Designing a nanobody against DsrE

The target is the sulfur reduction protein DsrE from a Candidatus Bathyarchaeota archaeon, or possibly one domain of it: MVKILIVISKPPSSRVVDGFYITLGIVGEVEVNIILIDDGVYCAIRGQKGLNMPSVEDCIYSLYPEARVYAYKSSLVSRGVEPIEIVEIVKTIDEDEALKLIRSSEVIINI

The binder is a nanobody that starts from this sequence: EVQLVESGGGVVQPGGSLRLSCVASRIISVLNSMAWYRQTPGNQRDWLATIRLRDKTAYADSVKGRFTVSRDNAKNTVYLQMNSLRPEDTALYYCRDLMRGYWGQGTLVTVSS

The two are predicted to dock like this:
Amino acid sequence: MVKILIVISKPPSSRVVDGFYITLGIVGEVEVNIILIDDGVYCAIRGQKGLNMPSVEDCIYSLYPEARVYAYKSSLVSRGVEPIEIVEIVKTIDEDEALKLIRSSEVIINI
Amino acid sequence: EVQLVESGGGVVQPGGSLRLSCVASRIISVLNSMAWYRQTPGNQRDWLATIRLRDKTAYADSVKGRFTVSRDNAKNTVYLQMNSLRPEDTALYYCRDLMRGYWGQGTLVTVSS
């Protein structure tokens, strides 16, 4: 099964939500992981829910556990985001873990 | 218009059980990703459980083993079976359609002696 890594480096937006929806359409046919880096870590902040429209948080819970979402620790720390503030099923990963995830992936898509 | 309606809340003793229901409007033709949340005063809504197509489920650690989410597509309804209830389970319980962003109005569960 092809291993796809989706890299999200931009804060929540309709484009990011659309990227998550495309992921929902392919989960189970390919292995998908999502890593949040730089401003993309803001996608992991809990408690923001759209009025009559889905949010990134909703997408994360819809994908769990088949597509795992990872947040880069260094990006969280540099932005002052505390662990209690992030969606509970998002895993915080360090540099070594992020490199292993990148190395194990066959296709990398930047959003 | 109301798209999701929760019911089944009430007062129960510690150790007791309740079954919550979330009835979806017929406008919601497919119950793809549905979730249960709960909220205590002054706090954000906490995720509890999700159910997806083919009845794949996931649970927060705080409720795993005690709560079970299920679905009856013929009734367009999602359930939350809550067993071994504790005083800290006292909260307003909400269902949410994760694909469309709809919330129900909530149903109150009180666990007290």
């Amino acid at each position: 099964m092809v291993k796809i890594l989706i890299v999200i480096s931009k804060p929540p937006s309709s484009r990011v939500v659309d990227g998550f929806y495309i992921t929902l359409g392919i989960v189970g046919e390919v292995e998908v992981n999502i890593i949040l880096i730089d401003d993309g870590v803001y996608c992991a902040i809990r408690g923001q829910k759209g009025l009559n429209m889905p949010s990134v948080e909703d997408c994360i819970y819809s994908l769990y556990p088949e597509a795992r979402v990872y947040a880069y620790k260094s990006s969280l720390v540099s932005r002052g985001v505390e662990p209690i503030e992030i969606v509970e099923i998002v895993k915080t990963i360090d540099e070594d873990e992020a490199l292993k995830l990148i190395r194990s992936s066959e296709v990398i898509i930047n959003i | 218009e109301v798209q999701l309606v929760e019911s089944g809340g009430g007062v129960v003793q510690p150790g007791g059980s309740l079954r919550l229901s979330c009835v979806a409007s017929r406008i919601i033709s497919v119950l793809n990703s549905m979730a249960w949340y709960r909220q205590t005063p002054g706090n954000q809504r906490d995720w509890l459980a999700t159910i997806r197509l083919r009845d794949k489920t996931a649970y927060a650690d705080s409720v795993k083993g005690r709560f079970t989410v299920s679905r009856d597509n013929a009734k367009n309804t999602v359930y939350l079976q809550m067993n071994s209830l504790r005083p800290e389970d006292t909260a307003l319980y909400y269902c949410r359609d994760l694909m469309r962003g709809y919330w129900g109005q909530g149903t109150l569960v009180t666990v007290s002696s």

The site centers on a target helix carrying Asp58, Tyr61 and Ser62, and on the following loop of Tyr64, Pro65 and Glu66. The binder's CDR3 lies against the helix and its CDR2 meets the loop, while its framework reaches target Arg46, Lys49, Glu88 and Ile89. Residues are numbered sequentially along each chain, without an antibody numbering scheme. All structures and effects here come from a structure prediction model rather than from measurement, and real binding may differ. Each round is compared with the baseline, the best design up to that point.

1. What happens when p.Arg52His puts a ring into the binder's CDR2? The mutation is expected to hurt. Arg52 rests against target Ser62, hydrogen bonds to its backbone and forms a salt bridge with target Glu66, whereas the histidine variant cannot be docked reliably. A stiff, mostly neutral ring may be unable to meet these partners at suitable angles. The starting design remains the baseline.

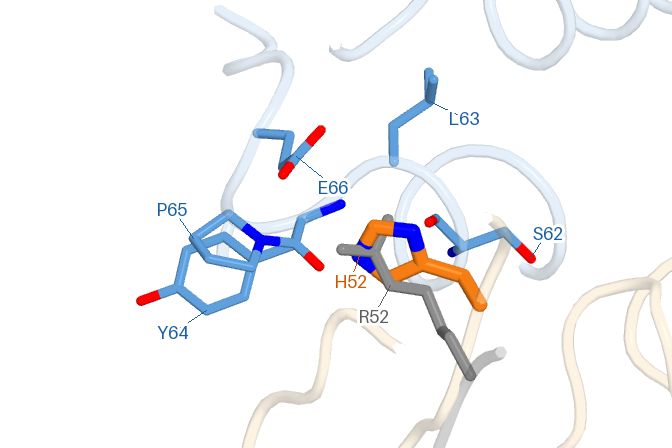
Binder p.Arg52His is shown with the old side chain in gray, the new one in orange and target Ser62 through Glu66 in blue. Dashes in these pictures mark polar contacts in a single prediction; the description keeps to bonds found in a majority of the models.

2. How does a positive charge fare in CDR3, with p.Met99Lys? By the model, this variant is less likely to bind. Met99 lies against target Tyr21 and Leu24, and its backbone hydrogen bonds to Tyr21. With lysine the binder's placement becomes uncertain, perhaps because a charged tip is costly beside such a greasy patch. Methionine stays.

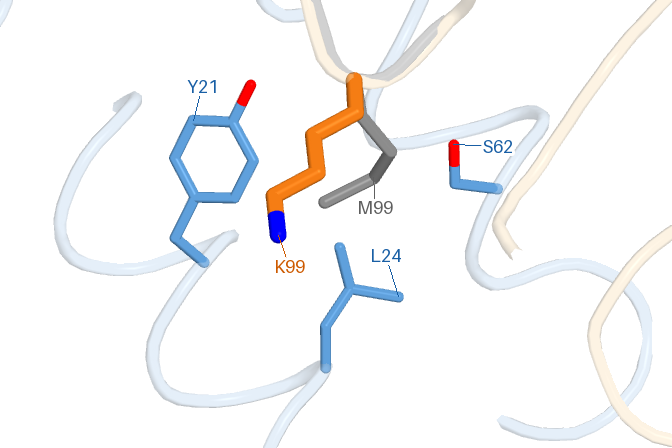
Binder p.Met99Lys, overlaid on the baseline pose, appears with target Tyr21, Leu24 and Ser62.

3. What about p.Ser33Gly in CDR1 together with p.Arg100Leu in CDR3? The pair is expected to hurt and is dropped. In the baseline, Ser33 only grazes target Ser62, and Arg100 brushes target Asn52, Met53 and Pro54. These faint contacts do not explain why the variant lacks a dependable fit, and neither mutation can be blamed alone.

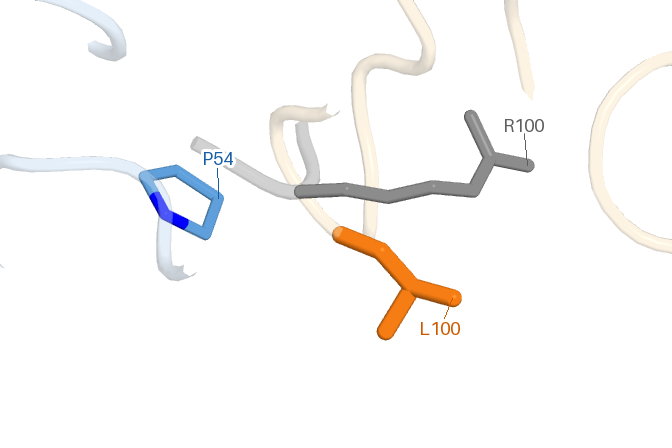
Binder p.Arg100Leu is drawn beside target Pro54.

4. Suppose the same CDR3 position changes on its own, to an aromatic residue: what does p.Arg100Tyr do? It makes binding less likely in the model, so arginine is kept. The light touch on target Asn52 through Pro54 gives way to a complex too uncertain to interpret. Arg100 may matter through its charge or the shape of the loop, but its contacts offer no clear reason.

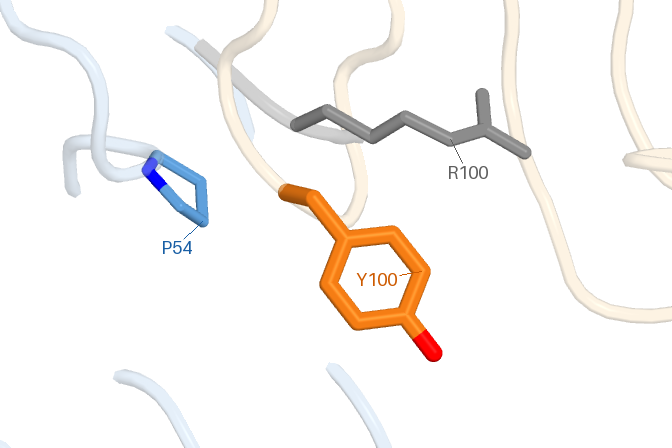
Target Pro54 is shown next to binder p.Arg100Tyr.

5. What follows from p.Arg96Gln, which puts a neutral, polar residue at the base of CDR3? This is expected to hurt. Arg96 leans on target Asp58 and forms a salt bridge with it. Glutamine is shorter and cannot pair charges with the acid, which plausibly explains why the model finds no convincing arrangement. The baseline is unchanged.

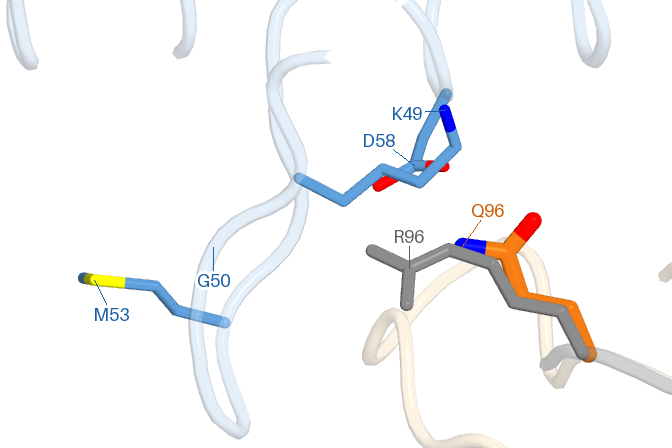
Binder p.Arg96Gln is superimposed on the baseline pose near target Lys49, Gly50, Met53 and Asp58.

6. And if glutamine goes further along CDR3, as p.Leu98Gln? The resulting design is less likely to bind, by the model, and is set aside. Leu98 nestles against Asp58, Tyr61 and Ser62 on the target helix, while the variant has no well-defined position. Covering an amide there probably costs hydrogen bonds to water that the helix does not replace.

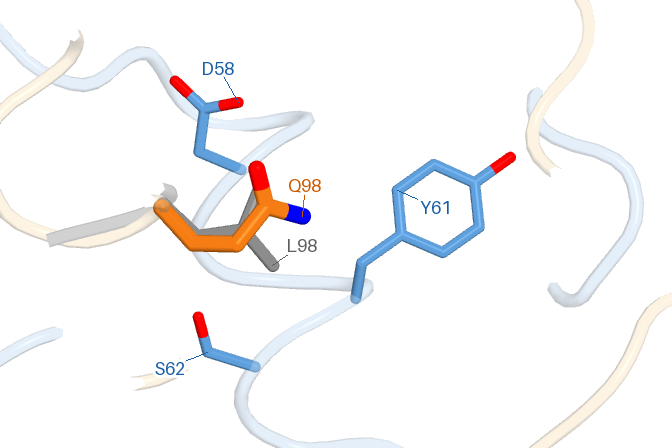
Binder p.Leu98Gln is laid over the baseline pose with target Asp58, Tyr61 and Ser62.

7. What does a short amide do in CDR2, with p.Arg52Asn? It is expected to help, and the variant becomes the baseline. Arginine's contacts with target Ser62 and its salt bridge to target Glu66 give way to a hydrogen bond from asparagine to Glu66. The neighbors adjust too: binder Ser33 settles against Ser62, and binder Arg54 meets Glu66 and forms a salt bridge as binder Lys56 loses its own. The smaller residue seems to make room for this rearrangement while still serving the acid.

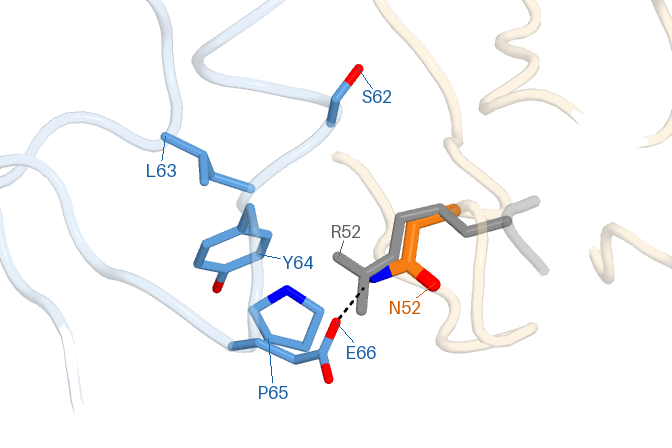
Binder p.Arg52Asn is seen with the target stretch from Ser62 to Glu66.

8. How does this baseline respond to p.Lys56Ser, also in CDR2? By the model, it becomes far more likely to bind. Lys56 lies along target Pro65 and Glu66 without a salt bridge, whereas serine keeps the proline contact and hydrogen bonds to Glu66. Elsewhere, binder Arg96 stops packing against target Asp58. A short hydroxyl probably fits this close approach better than a long, flexible chain. Ser56 joins Asn52 in the baseline binder.

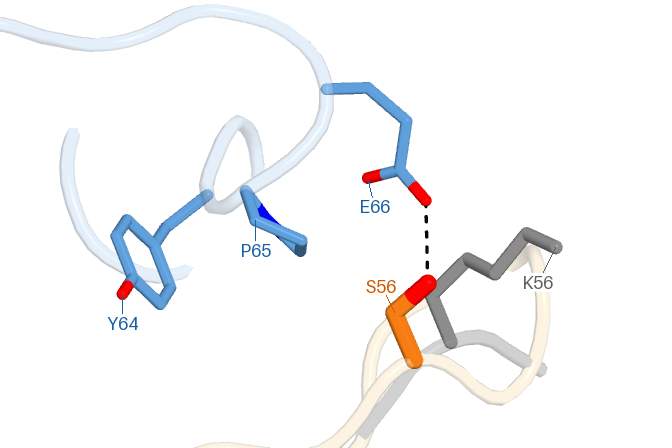
Binder p.Lys56Ser is pictured beside target Tyr64, Pro65 and Glu66.

9. What comes of combining p.Ser33Ala in CDR1 with p.Asn52Lys in CDR2? Together they are expected to hurt, and neither is kept. Alanine largely gives up serine's contact with target Ser62. Binder Asn52 by now touches Ser62 and hydrogen bonds to target Glu66 and the Tyr64 backbone; lysine bonds to the Ser62 and Tyr64 backbones and pairs with the charge of Glu66. Other contacts appear, including backbone hydrogen bonds from CDR3, but binder Tyr37, Trp47 and Thr50 lose their hold on target Glu57, Glu88 and Tyr61, respectively. A new salt bridge may thus come at a price elsewhere, though the two mutations' effects cannot be separated here.

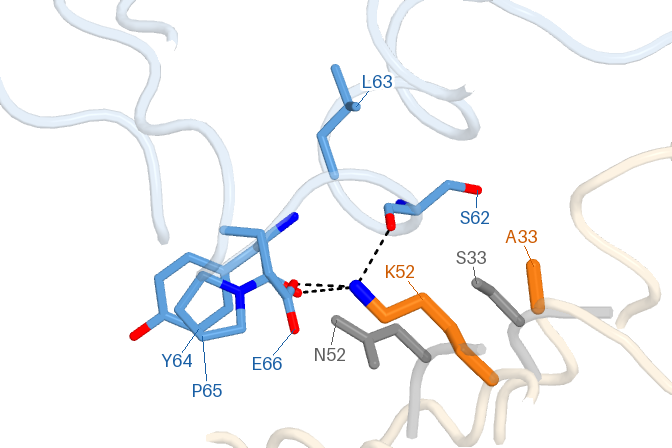
Binder p.Asn52Lys and p.Ser33Ala are shown with target Ser62 through Glu66.

10. What would you predict for p.Leu98Ile, an exchange of isomers in CDR3? The model makes this variant far less likely to bind. Leucine sits against target Asp58 and Tyr61, and with isoleucine the binder has no trustworthy placement. Since both are equally large and similarly greasy, shape is the likely cause: isoleucine branches right beside the backbone. Leu98 stays.

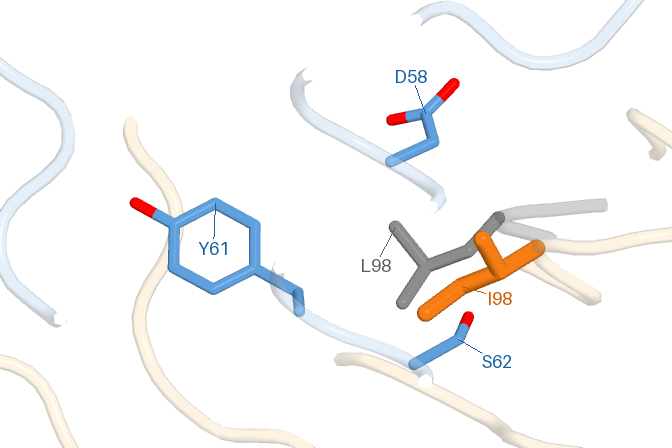
Target Asp58, Tyr61 and Ser62 are drawn around binder p.Leu98Ile.

11. Where do p.Ile28Val in CDR1 and p.Asn52Arg in CDR2 take the design? They are expected to hurt badly, and the baseline stands. Ile28 has no consistent contact with the target, while binder Asn52 engages target Ser62, Tyr64 and Glu66. The variant's contacts cannot be read with confidence. Arginine is the likelier culprit given round 7, although valine could also affect the shape of CDR1.

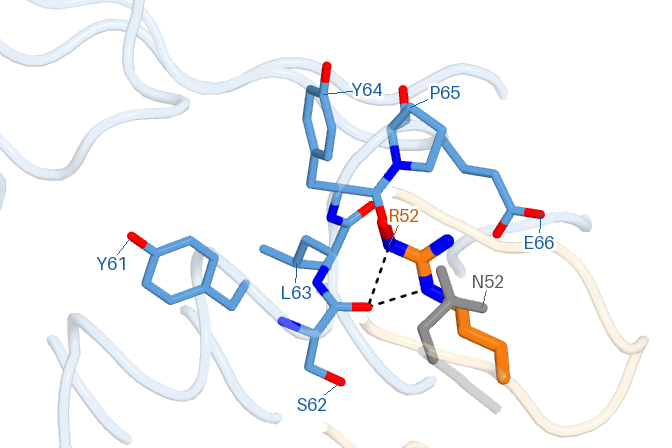
Binder p.Asn52Arg appears alongside target Tyr61 through Glu66.

12. How does a smaller hydrophobic residue do in CDR3, with p.Leu98Val? Binding becomes much less likely, by the model, and the mutation is discarded. No reliable interface replaces the one in which leucine meets target Asp58 and Tyr61. Valine branches early, like isoleucine, and has less reach, which again suggests that this spot needs a particular shape as well as a nonpolar surface.

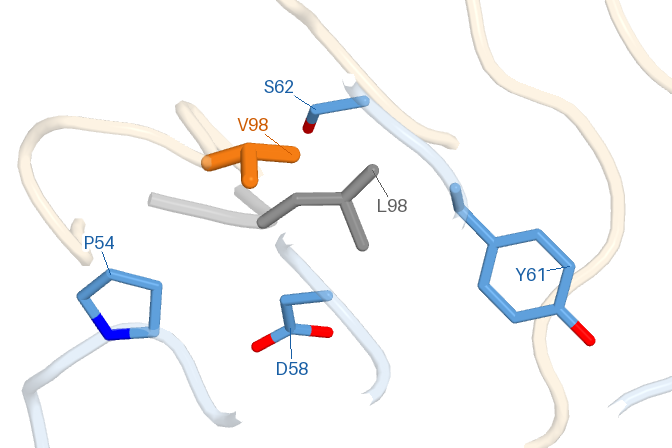
Binder p.Leu98Val is displayed with target Pro54, Asp58, Tyr61 and Ser62.

13. What if small hydroxyl residues enter both CDR2 and CDR3, through p.Arg54Thr and p.Leu98Ser? This combination is expected to hurt greatly and is not carried forward. It removes the arginine lying against target Glu66 and the leucine on target Asp58 and Tyr61, and the docking becomes doubtful. Both replacements may be too short for these surfaces, but their shares of the damage are unknown.

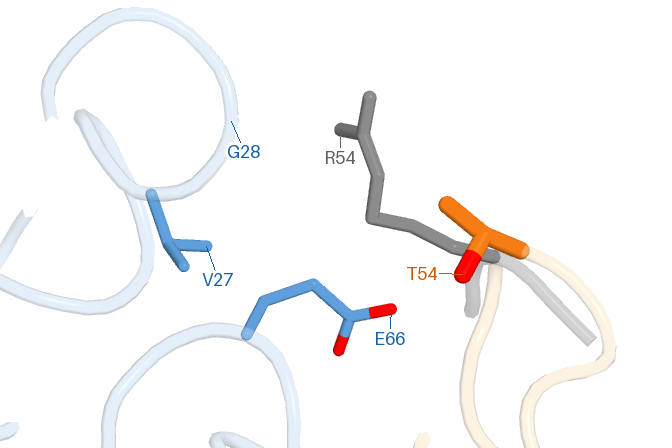
Binder p.Arg54Thr, placed on the baseline pose, is shown with target Val27, Gly28 and Glu66.

14. What is the effect of p.Asn52Leu, which gives CDR2 a nonpolar side chain of similar outline? By the model, the design is far less likely to bind, and its orientation on the target is unresolved. Leucine cannot make asparagine's hydrogen bonds to target Glu66 and the Tyr64 backbone. It would probably cover polar groups without satisfying them. Asparagine is retained.

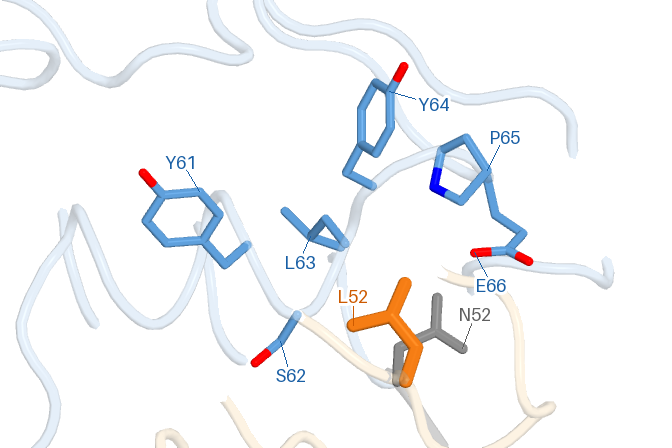
Binder p.Asn52Leu is overlaid on the baseline pose beside target Tyr61 through Glu66.

15. How do p.Arg54Asn and p.Ser56Asp, which make CDR2 more negative, play out? The pair is expected to hurt severely, leaving the baseline as it is. Arg54 and Ser56 both contact target Glu66, and Ser56 also rests on target Pro65. The variant cannot be positioned with any assurance. Removing a positive charge and adding a negative one near Glu66 suggests repulsion, though neither mutation is tested alone.

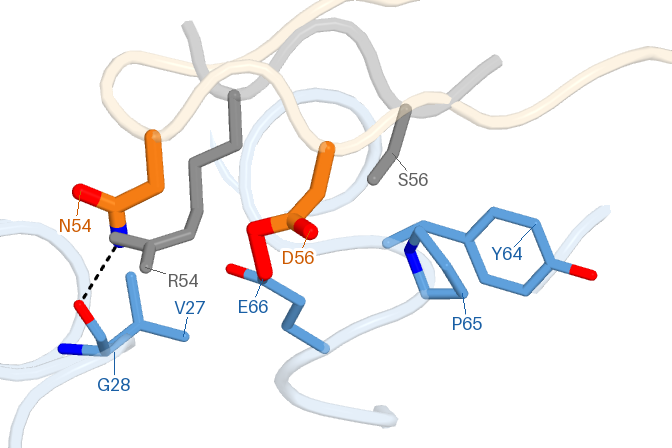
Binder p.Arg54Asn and p.Ser56Asp are drawn with target Val27, Gly28, Tyr64, Pro65 and Glu66.

16. What results from p.Leu31Gly in CDR1 alongside p.Met99Leu in CDR3? They are expected to help, and both enter the baseline. Position 31 makes no lasting target contact before or after. Leu99 gives up methionine's packing against target Tyr21 and Leu24 and only skims target Pro54. Meanwhile, binder Ser33 gains a hydrogen bond to target Ser62, and binder Leu98 loses contact with target Tyr61. The loops may be settling differently, but the contacts explain the gain only in part, and neither mutation can take sole credit.

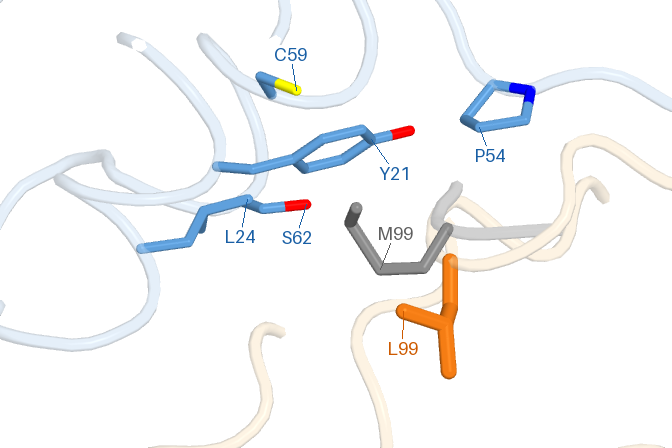
Binder p.Met99Leu is seen among target Tyr21, Leu24, Pro54, Cys59 and Ser62.

17. On this baseline, what does p.Asn52Lys do by itself in CDR2? It leaves the design far less likely to bind, according to the model, and is rejected. Asparagine's network with target Ser62, Tyr64 and Glu66 has no credible counterpart in the variant. Although lysine complements the charge of Glu66, its length probably suits the space less well than a compact amide does.

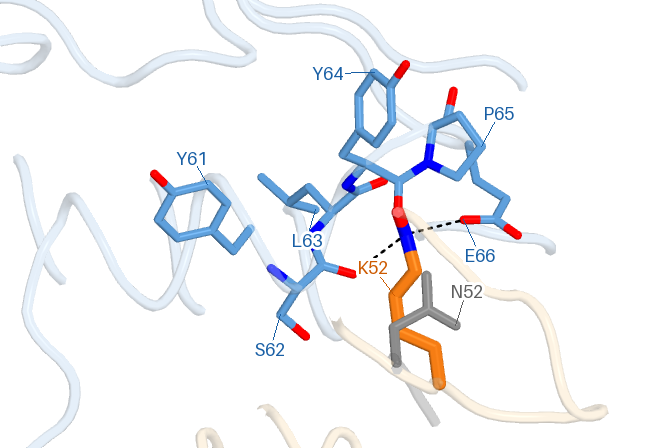
Target Tyr61 through Glu66 are pictured with binder p.Asn52Lys.

18. What about a positive charge further along CDR2, with p.Ser56Arg? The mutation is expected to hurt, so serine remains. Arginine keeps the contact with target Pro65 and trades serine's hydrogen bond to target Glu66 for packing and a salt bridge. Binder Leu98 regains target Tyr61, but binder Thr50 loses it, Tyr37 loses its bond to target Glu57, and binder Asn52 leaves target Ser62. Accommodating the long side chain appears to shift the wider interface.

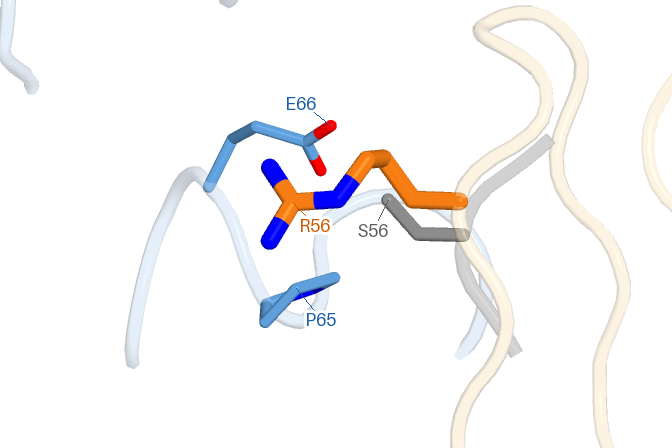
Binder p.Ser56Arg is shown next to target Pro65 and Glu66.

19. How does CDR2 take an aromatic residue with a polar tip, p.Asn52Tyr? Binding is much less likely in the model, and the baseline holds. Asparagine fits against target Ser62 while bonding to target Tyr64 and Glu66, but no clear binding geometry emerges with tyrosine. Its ring probably crowds the site and carries the hydroxyl past those partners.

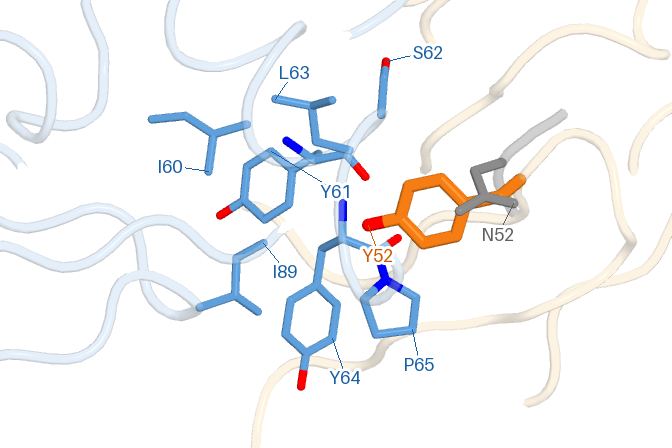
Binder p.Asn52Tyr is superimposed on the baseline pose with target Ile60 through Pro65 and Ile89.

The best design overall carries p.Leu31Gly, p.Arg52Asn, p.Lys56Ser and p.Met99Leu: EVQLVESGGGVVQPGGSLRLSCVASRIISVGNSMAWYRQTPGNQRDWLATINLRDSTAYADSVKGRFTVSRDNAKNTVYLQMNSLRPEDTALYYCRDLLRGYWGQGTLVTVSS

By the model, it is far more likely to bind than the starting design, although its interface is predicted with only moderate confidence.

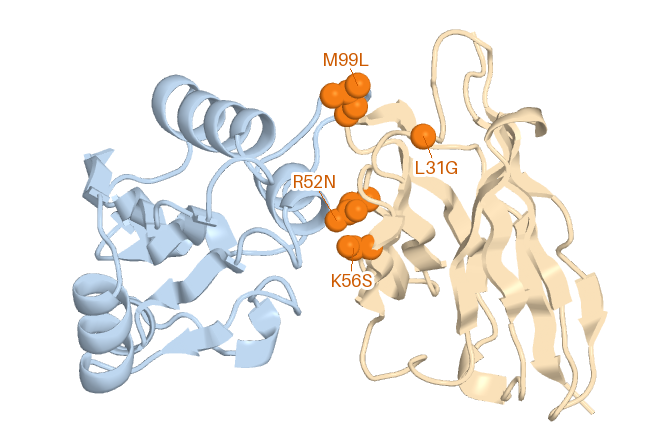
The whole final complex shows the target in pale blue, the binder in pale orange and the side chains that differ from the start as orange spheres.

So what does this target want from a binder? Along target Ser62 through Glu66, the predictions favor compact, neutral hydrogen bonding residues: asparagine at binder position 52 and serine at 56, each supported by a single mutation. Binder Arg54 supplies the positive charge for Glu66 and bonds to the target backbone at Ser62 and Leu63, while binder Ser33 also bonds to Ser62. At target Asp58, the predictions favor Arg96 for its salt bridge and Leu98 for its nonpolar shape. They also favor keeping binder Arg100, for unclear reasons, and support Gly31 and Leu99 only as a pair.

Around this core, binder Trp47 lies against target Tyr61, Glu88 and Ile89, binder Tyr37 bonds to target Glu57, binder Asp46 pairs with target Arg46, and binder Gly101 and Tyr102 hold target Asn52. These binder positions are never varied, so their preferences remain untested.

The predictions argue against long, aromatic or greasy residues at binder position 52, long basic ones at 56, and a more negative CDR2 facing target Glu66. In CDR3, they disfavor losing the charge at 96, placing polar or early-branching residues at 98, and putting lysine at 99. At this site, they tend to prefer a short side chain with a well-placed hydrogen bond to a longer one that offers an extra salt bridge.